Shaping a nanobody against a bacterial OB-fold protein

Our target is a bacterial OB-fold protein that contains a zinc-ribbon domain. The site we are looking at centres on a beta strand, with helices and loops around it, and mixes charged side chains with hydrophobic ones.

Here is the target sequence: MAKHDYDFSNLNPTATVLRKLDPIVIEKPRAPIHIHTYGGESPFFRGLTEGKLLATRCVNKKCKPAGKEGHVFLPPRVYCPDCLERTEWIDVTERARKTARIHTHITVAHPGAFNRVPIPCELISVEIEGVSTIIMSQLRGAKPEIGMPIEPVFETAHPTFTILDLAWVPRKA

And here is our starting binder, a nanobody of 114 residues: QVQLVESGGGLVQAEGSLRLSCLVSGDFSDFVTMGWYRQAPGKQREFVARIDPFGGTDYADSVRGRFTISKDNSKKTLYLQMGSLQPEDTAVYYCRLLNDPEYWGQGTQVTVSS

The predicted pose of the binder on its target:
């Protein structure tokens, strides 16, 4: 049986042993580069830079019940997760302005490795009338409460082309 | 209130060309999918073409390569350029705007003679 000499030193990630026993503690730095494409969801992020909240709707007659409009997905789904057919784009910006409410919330007191917002920050899940799904985002300018009326705000002057171009504020009466 | 008015239909010889227009008026979003559907007598309305926000397009297999959907946001107009027309393309053509709520035009007749 031929055996290849395999040099594990080239595969061993650079780690620093901080403590050998009780328990073993190591430090293993990671700096991954992620080249990302949004693919078919790109209109959502372009929409944020234009001050628009864009969702997708299932328009397959076989998927939706008779007499009802199809499910609306936000964040958008290019294909319906129920019927697997292509969805179509709908603008829910004004619907969000009129009907968005906090569904749940959590205060983030400690940043994750890549948290780019000031802490503490208020993460919320947002429900919008006629939207079948919940989108997670951030609340600014208030302490969150379940059911609080909110409205979207957009970073259109210096957009990042990420979800950080969207945030929420209390809806003025 | 949103209104959709199709025009450009008519009688055309096989292998001919026609351009349909759909003028959209009222308070609507430019950031929605718009499309063309058609209905031949005795058949269900079928998808023909759609255009997404920022220009993505999709076509029914039966028209791919022969029809081109486009829009001009400044004119509030959706187009369907139809080429290499066949008698099977005879139908009432409807434009659709997937706004909130959804809107349909009243349709324009296209008749392709052999």

Every structure and every effect on binding that I describe is computed, not measured.

At the start, Thr33 in the binder's CDR1 pairs its backbone with that of target Trp89. Salt bridges surround this pairing: binder Arg50 and Arg96 to target Glu88, binder Asp52 to target Arg86, and binder Asp100 to target Arg95. Each mutant is made from the best design so far, which I call the parent sequence, and is compared with it.

We begin in CDR1, with p.Ser29Arg and p.Phe31Tyr. Once they are adopted, the binder is predicted to bind far more loosely. In the parent sequence, Ser29 hydrogen-bonds to target Asp91, and Phe31 rests against target Glu50, Lys52 and Leu54. The mutant cannot be placed reliably on the target, so we have no new contacts to read. Perhaps a long arginine cannot replace serine's short-range bond.

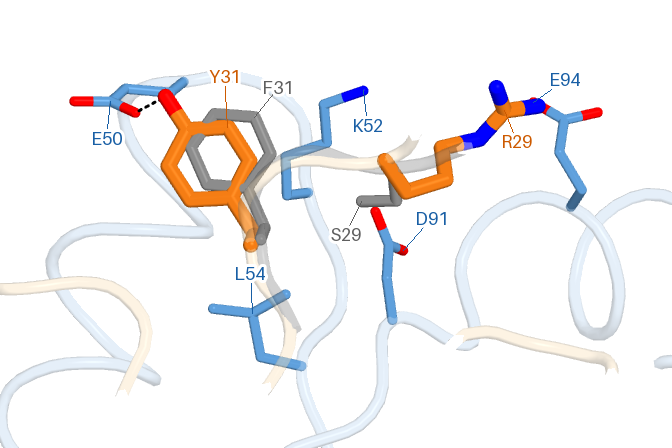
Here are p.Ser29Arg and p.Phe31Tyr near target Glu50, Lys52 and Asp91, with old side chains gray, new ones orange and target residues blue. In every panel, a dashed line is a polar contact in that particular model; the text follows the consensus of the predictions, so the two can differ.

Next come p.Phe54Tyr in CDR2 and p.Asn99Gly in CDR3. We can annotate this pair as about neutral for predicted affinity. Binder Phe54 lies against target Pro43, Arg46 and Gly47, while the tyrosine lies against Gly40 and Pro43. Binder position 99 only grazes the target either way, and binder Asp27 gains a backbone hydrogen bond to target Lys52. It looks like an even trade, and we keep the parent sequence.

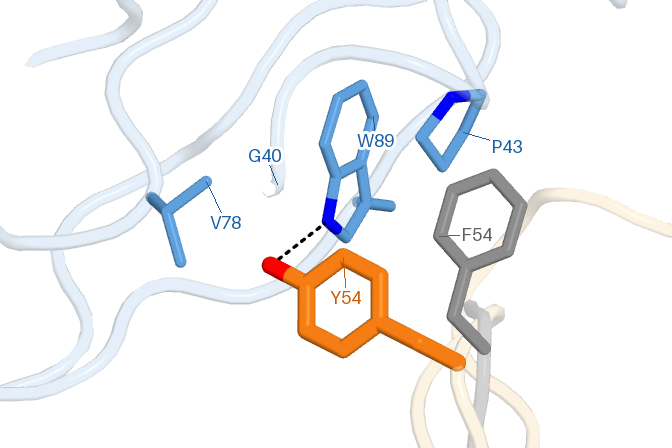
This is p.Phe54Tyr beside target Gly40 and Pro43, with the old binder laid onto the new pose.

Now put p.Ser29Arg and p.Pro53Val in the binder: it is likely, by prediction, a far poorer binder than the parent sequence. Pro53, in CDR2, normally leans on target Trp89, and no trustworthy pose emerges for the mutant. Both mutants carrying Arg29 fare badly, which casts suspicion on the arginine, although neither isolates it.

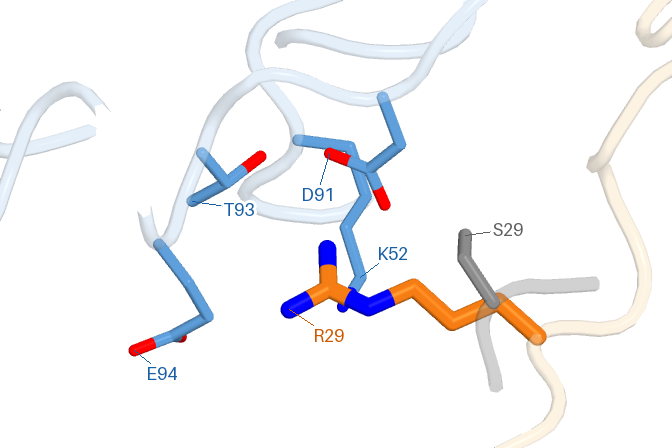
We see p.Ser29Arg near target Lys52, Asp91 and Glu94, with the mutant laid onto the earlier pose.

We try p.Val32Leu with p.Asn99Tyr on the target, and the prediction is a probable impairment, a large one. Binder Val32 sits against target Ile90 and Asp91, while binder Asn99 just brushes Ile90. Both replacements are bigger, so crowding near that strand is plausible, but the mutant's placement is too uncertain to show it.

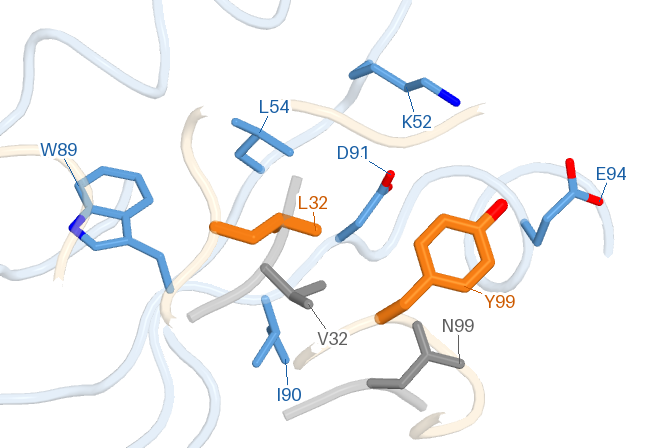
These are p.Val32Leu and p.Asn99Tyr, with target Trp89, Ile90 and Asp91.

Under p.Thr33Ile and p.Leu98Lys, the interface is expected to become much weaker. Besides pairing backbones, binder Thr33 hydrogen-bonds through its side chain to the backbone of target Trp89. Binder Leu98, in CDR3, touches target Val59 and Glu88. Isoleucine lacks the hydroxyl, and lysine puts a charge in place of a greasy contact. With no dependable pose, either could be responsible.

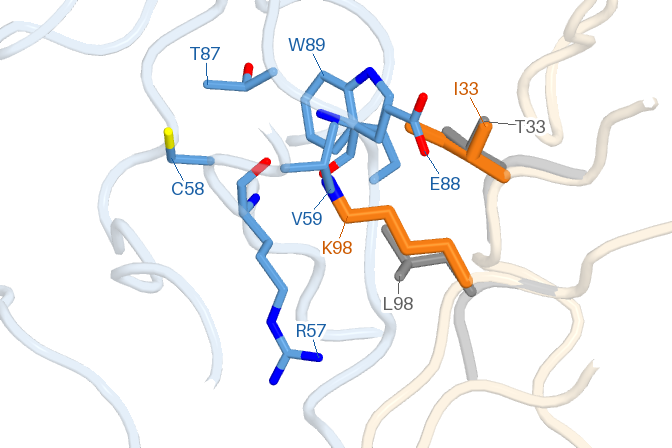
Here p.Thr33Ile and p.Leu98Lys are laid onto the earlier pose, near target Arg57, Val59, Glu88 and Trp89.

Once p.Phe54Asp and p.Leu98Asp are adopted, the binder is modelled to hold the target more loosely. Binder Asp54 keeps only target Pro43 from the ring's old contacts. Binder Asp98 forms a salt bridge with target Arg57 and touches Ile90, but it also sits near the target's negative Glu88. Lost packing and charge repulsion may outweigh the new bridge. The starting design remains our parent sequence.

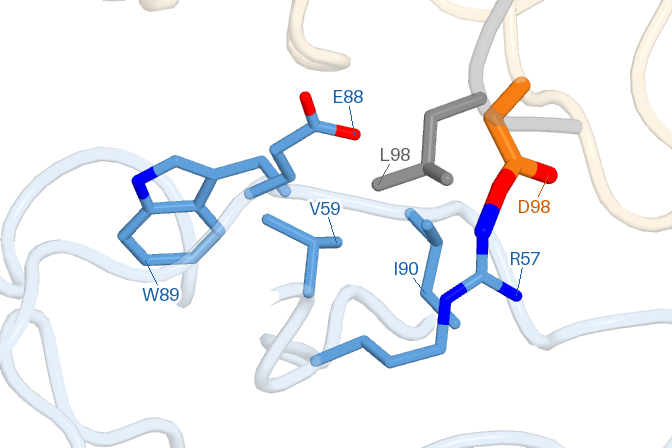
This is p.Leu98Asp among target Arg57, Val59, Glu88 and Ile90.

Back in CDR1, we take p.Phe31Tyr with p.Thr33Ser. The predicted annotation is affinity-enhancing. Binder Tyr31 stays against target Lys52 and Leu54, reaches Asp91, and now hydrogen-bonds to Glu50. Binder Ser33 preserves threonine's hydrogen bonds and also nestles against target Trp89, while binder Phe54 picks up target Glu50. An added hydroxyl and a slimmer side chain at the strand may both help. We carry both forward. Since Tyr31 is acceptable here, Arg29 looks the likelier culprit in our first mutant.

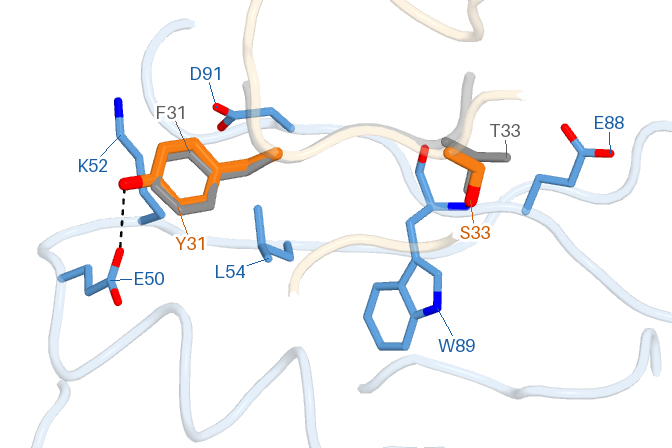
We see p.Phe31Tyr and p.Thr33Ser with target Glu50, Lys52, Glu88 and Trp89.

With p.Ser33Gly and p.Asp52Ser in the binder, we expect a far poorer binder than the new parent sequence. No convincing complex emerges. Glycine removes the hydroxyl that bonds to target Trp89 and makes the backbone more flexible. Serine at binder position 52 gives up the charge that pairs with target Arg86. Either loss might unsettle the centre of the interface.

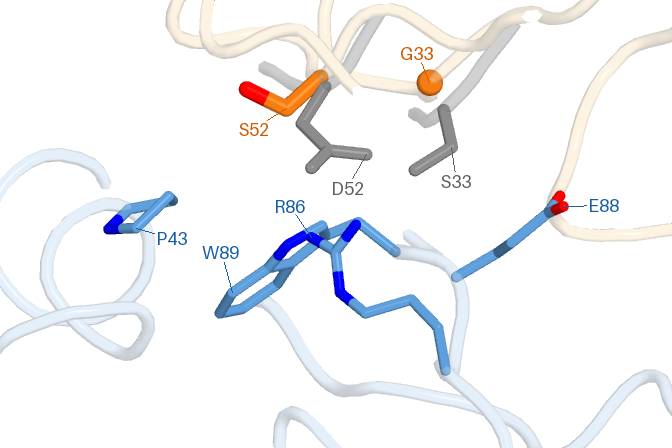
Here p.Ser33Gly and p.Asp52Ser are laid onto the earlier pose, beside target Arg86, Glu88 and Trp89.

Testing p.Ser33Arg and p.Phe54Tyr on the target gives a probable impairment, computed to be severe. Binder Ser33 normally fits against target Glu88 and Trp89, and Phe54 against the target's helix, but we cannot say where their replacements settle. Tyr54 is tolerated in an earlier mutant, so I suspect that arginine is too large for the spot where the backbones meet.

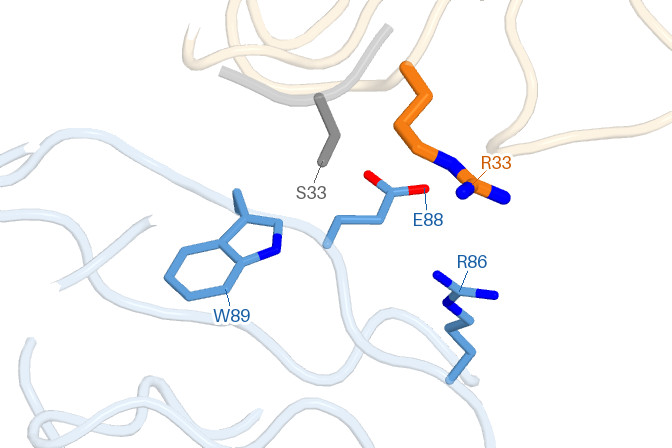
This is p.Ser33Arg with target Arg86, Glu88 and Trp89.

Under p.Tyr31Arg and p.Ser33Phe, the predicted interface becomes far weaker. The binder gives up the ring that lies on target Lys52 and Leu54, and a bulky ring replaces its small hydroxyl group beside target Trp89. The pose is again unresolved. The result fits a tight space at binder position 33, though Arg31 next to the target's positive Lys52 could also hurt.

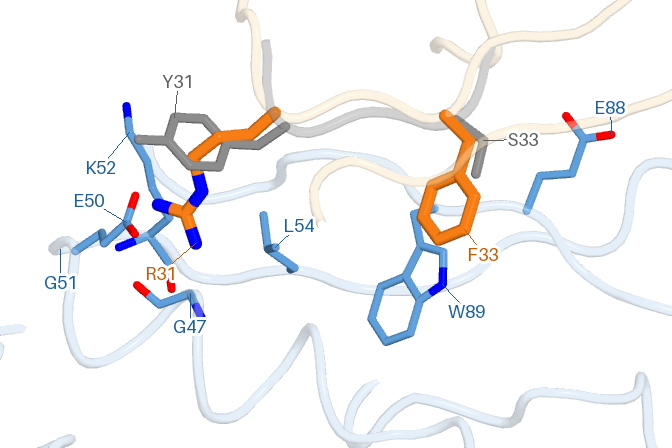
We see p.Tyr31Arg and p.Ser33Phe laid onto the earlier pose, near target Glu50, Lys52, Leu54 and Trp89.

Once p.Asp52Tyr and p.Leu98Met are adopted, the binder is predicted to bind more loosely. Binder Tyr52 still touches target Trp89, but offers Arg86 a hydrogen bond and packing in place of a salt bridge. Binder Met98 retains leucine's contacts with target Val59, Glu88 and Ile90, and adds Arg57. Binder Ser33 even gains a hydrogen bond to target Glu88. So extra contact does not guarantee improvement, and the lost charge pair may matter more.

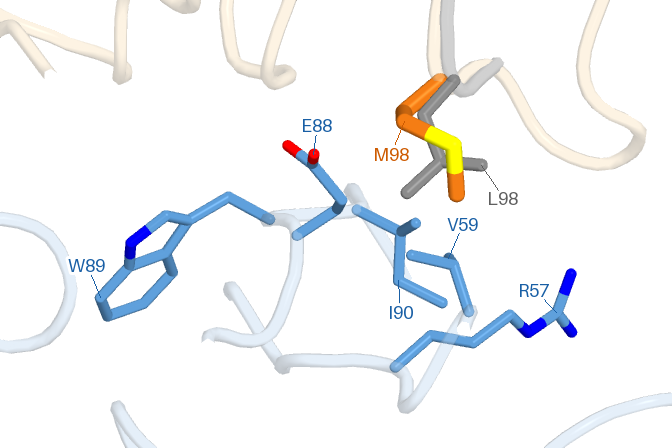
This is p.Leu98Met among target Arg57, Val59, Glu88 and Ile90.

For p.Val32Asn with p.Leu98Asn, the computed annotation is affinity-enhancing. Binder Asn32 keeps valine's contact with target Ile90 and adds a hydrogen bond to the backbone of Asp91. Where leucine only packs, binder Asn98 hydrogen-bonds to target Arg57 and to the backbone of Glu88 and Trp89. Binder Asn99 also gains a backbone bond to target Arg57, although binder Arg96 now lies near that same positive charge. Neutral amides can both donate and accept hydrogen bonds, which may suit an exposed strand flanked by opposite charges. Both mutations join the parent sequence.

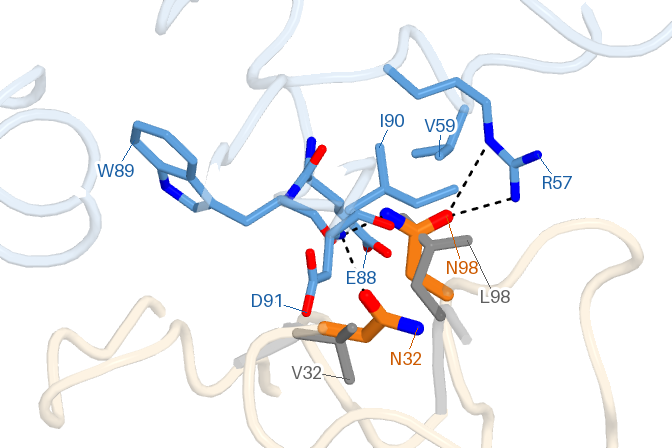
Here are p.Val32Asn and p.Leu98Asn with target Arg57 and the stretch from Glu88 to Asp91.

Further along CDR3, put p.Asp100Phe and p.Pro101Arg in the binder: by prediction, it is likely better than the parent sequence. Binder Asp100 has salt bridges to target Arg57 and Arg95, but sits near the negative Glu69. Phenylalanine instead settles among target Val72, Ile90, Val92, Arg95 and Gly130, with a backbone hydrogen bond to Arg57. Binder Arg101 only skims target Arg57, where proline has no lasting contact. Covering the hydrophobic patch seems the likelier source of the gain, even as binder Asn98 and Asn99 lose their bonds to target Trp89 and Arg57, respectively. The mutations are not tested apart, and we keep both.

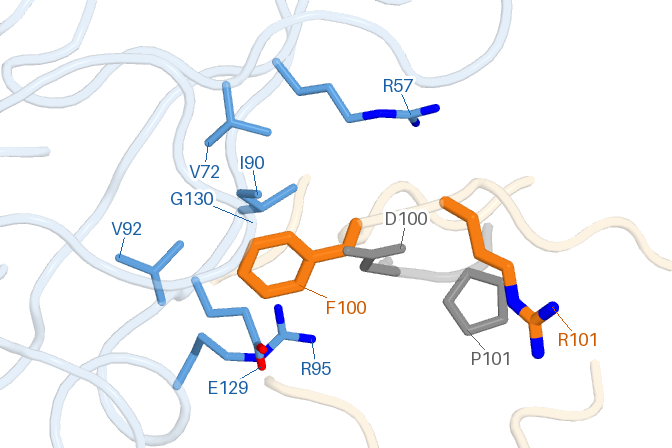
We see p.Asp100Phe and p.Pro101Arg with target Arg57, Val72, Ile90, Val92 and Arg95.

We try p.Ser33Thr and p.Phe100Leu on the target, and the prediction is a probable impairment. Binder Thr33 makes the same contacts as serine. Binder Leu100 holds the backbone bond to target Arg57, but of the ring's packing partners it keeps only Arg95. Binder Asn32 also slips off target Ile90. Leucine appears too small to cover the patch, though threonine may contribute. The parent sequence stands.

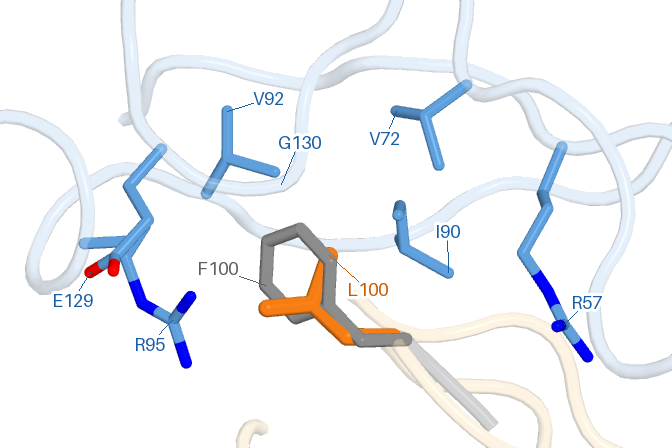
This is p.Phe100Leu near target Val72, Ile90, Val92 and Arg95.

Under p.Asn32Tyr and p.Asn99Trp, the interface is expected to become much weaker. Binder Tyr32 loses asparagine's bond to the backbone of target Asp91 and scarcely meets Trp89 and Ile90. Binder Trp99, for all its size, only brushes target Arg57 and Ile90, as asparagine does. Binder Ser29 also loses its hold on target Asp91, which suggests that the added bulk displaces CDR1. Neither mutation is kept.

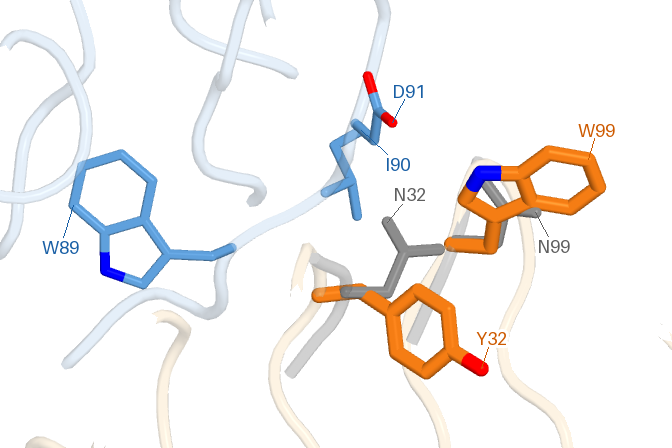
Here are p.Asn32Tyr and p.Asn99Trp beside target Trp89, Ile90 and Asp91.

The best design overall therefore carries p.Phe31Tyr, p.Val32Asn, p.Thr33Ser, p.Leu98Asn, p.Asp100Phe and p.Pro101Arg. It is predicted to bind far better than the start, and its interface is modelled with confidence.

Here is its sequence: QVQLVESGGGLVQAEGSLRLSCLVSGDFSDYNSMGWYRQAPGKQREFVARIDPFGGTDYADSVRGRFTISKDNSKKTLYLQMGSLQPEDTAVYYCRLNNFREYWGQGTQVTVSS

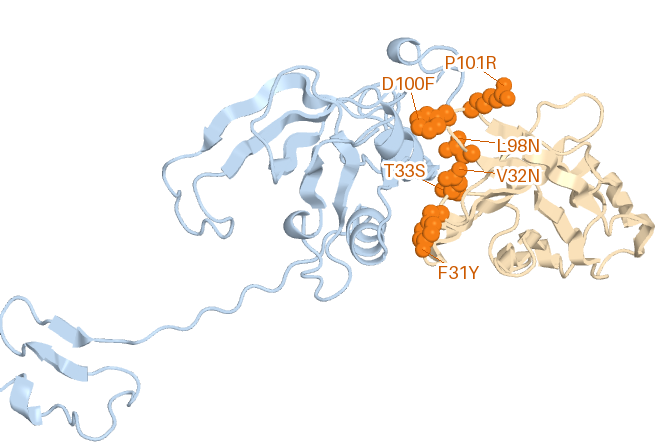
This is the whole final complex, with the target pale blue, the binder pale orange and the side chains that differ from the start as orange spheres.

So what does this target want? Remembering that the mutations come in pairs, we can say that the predictions favor compact, neutral hydrogen-bonding side chains along target Glu88 to Asp91: serine at binder positions 29 and 33, and asparagine at 32 and 98. Around that centre they favor aromatic rings, with binder Tyr31 by target Glu50 and Leu54, binder Phe54 on the helix at target Pro43, and binder Phe100 over target Val72, Ile90 and Val92. They also favor keeping binder Asp52 opposite target Arg86. The salt bridges from binder Arg50 and Arg96 to target Glu88, and from binder Glu102 to target Lys61, are part of the modelled interface but go untested.

In the binder, the predictions argue against arginine at 29, against glycine or a large side chain at 33, and against a charge at 98. They also discourage giving up the rings at 31, 54 and 100, or adding bulk at 32 and 99 together.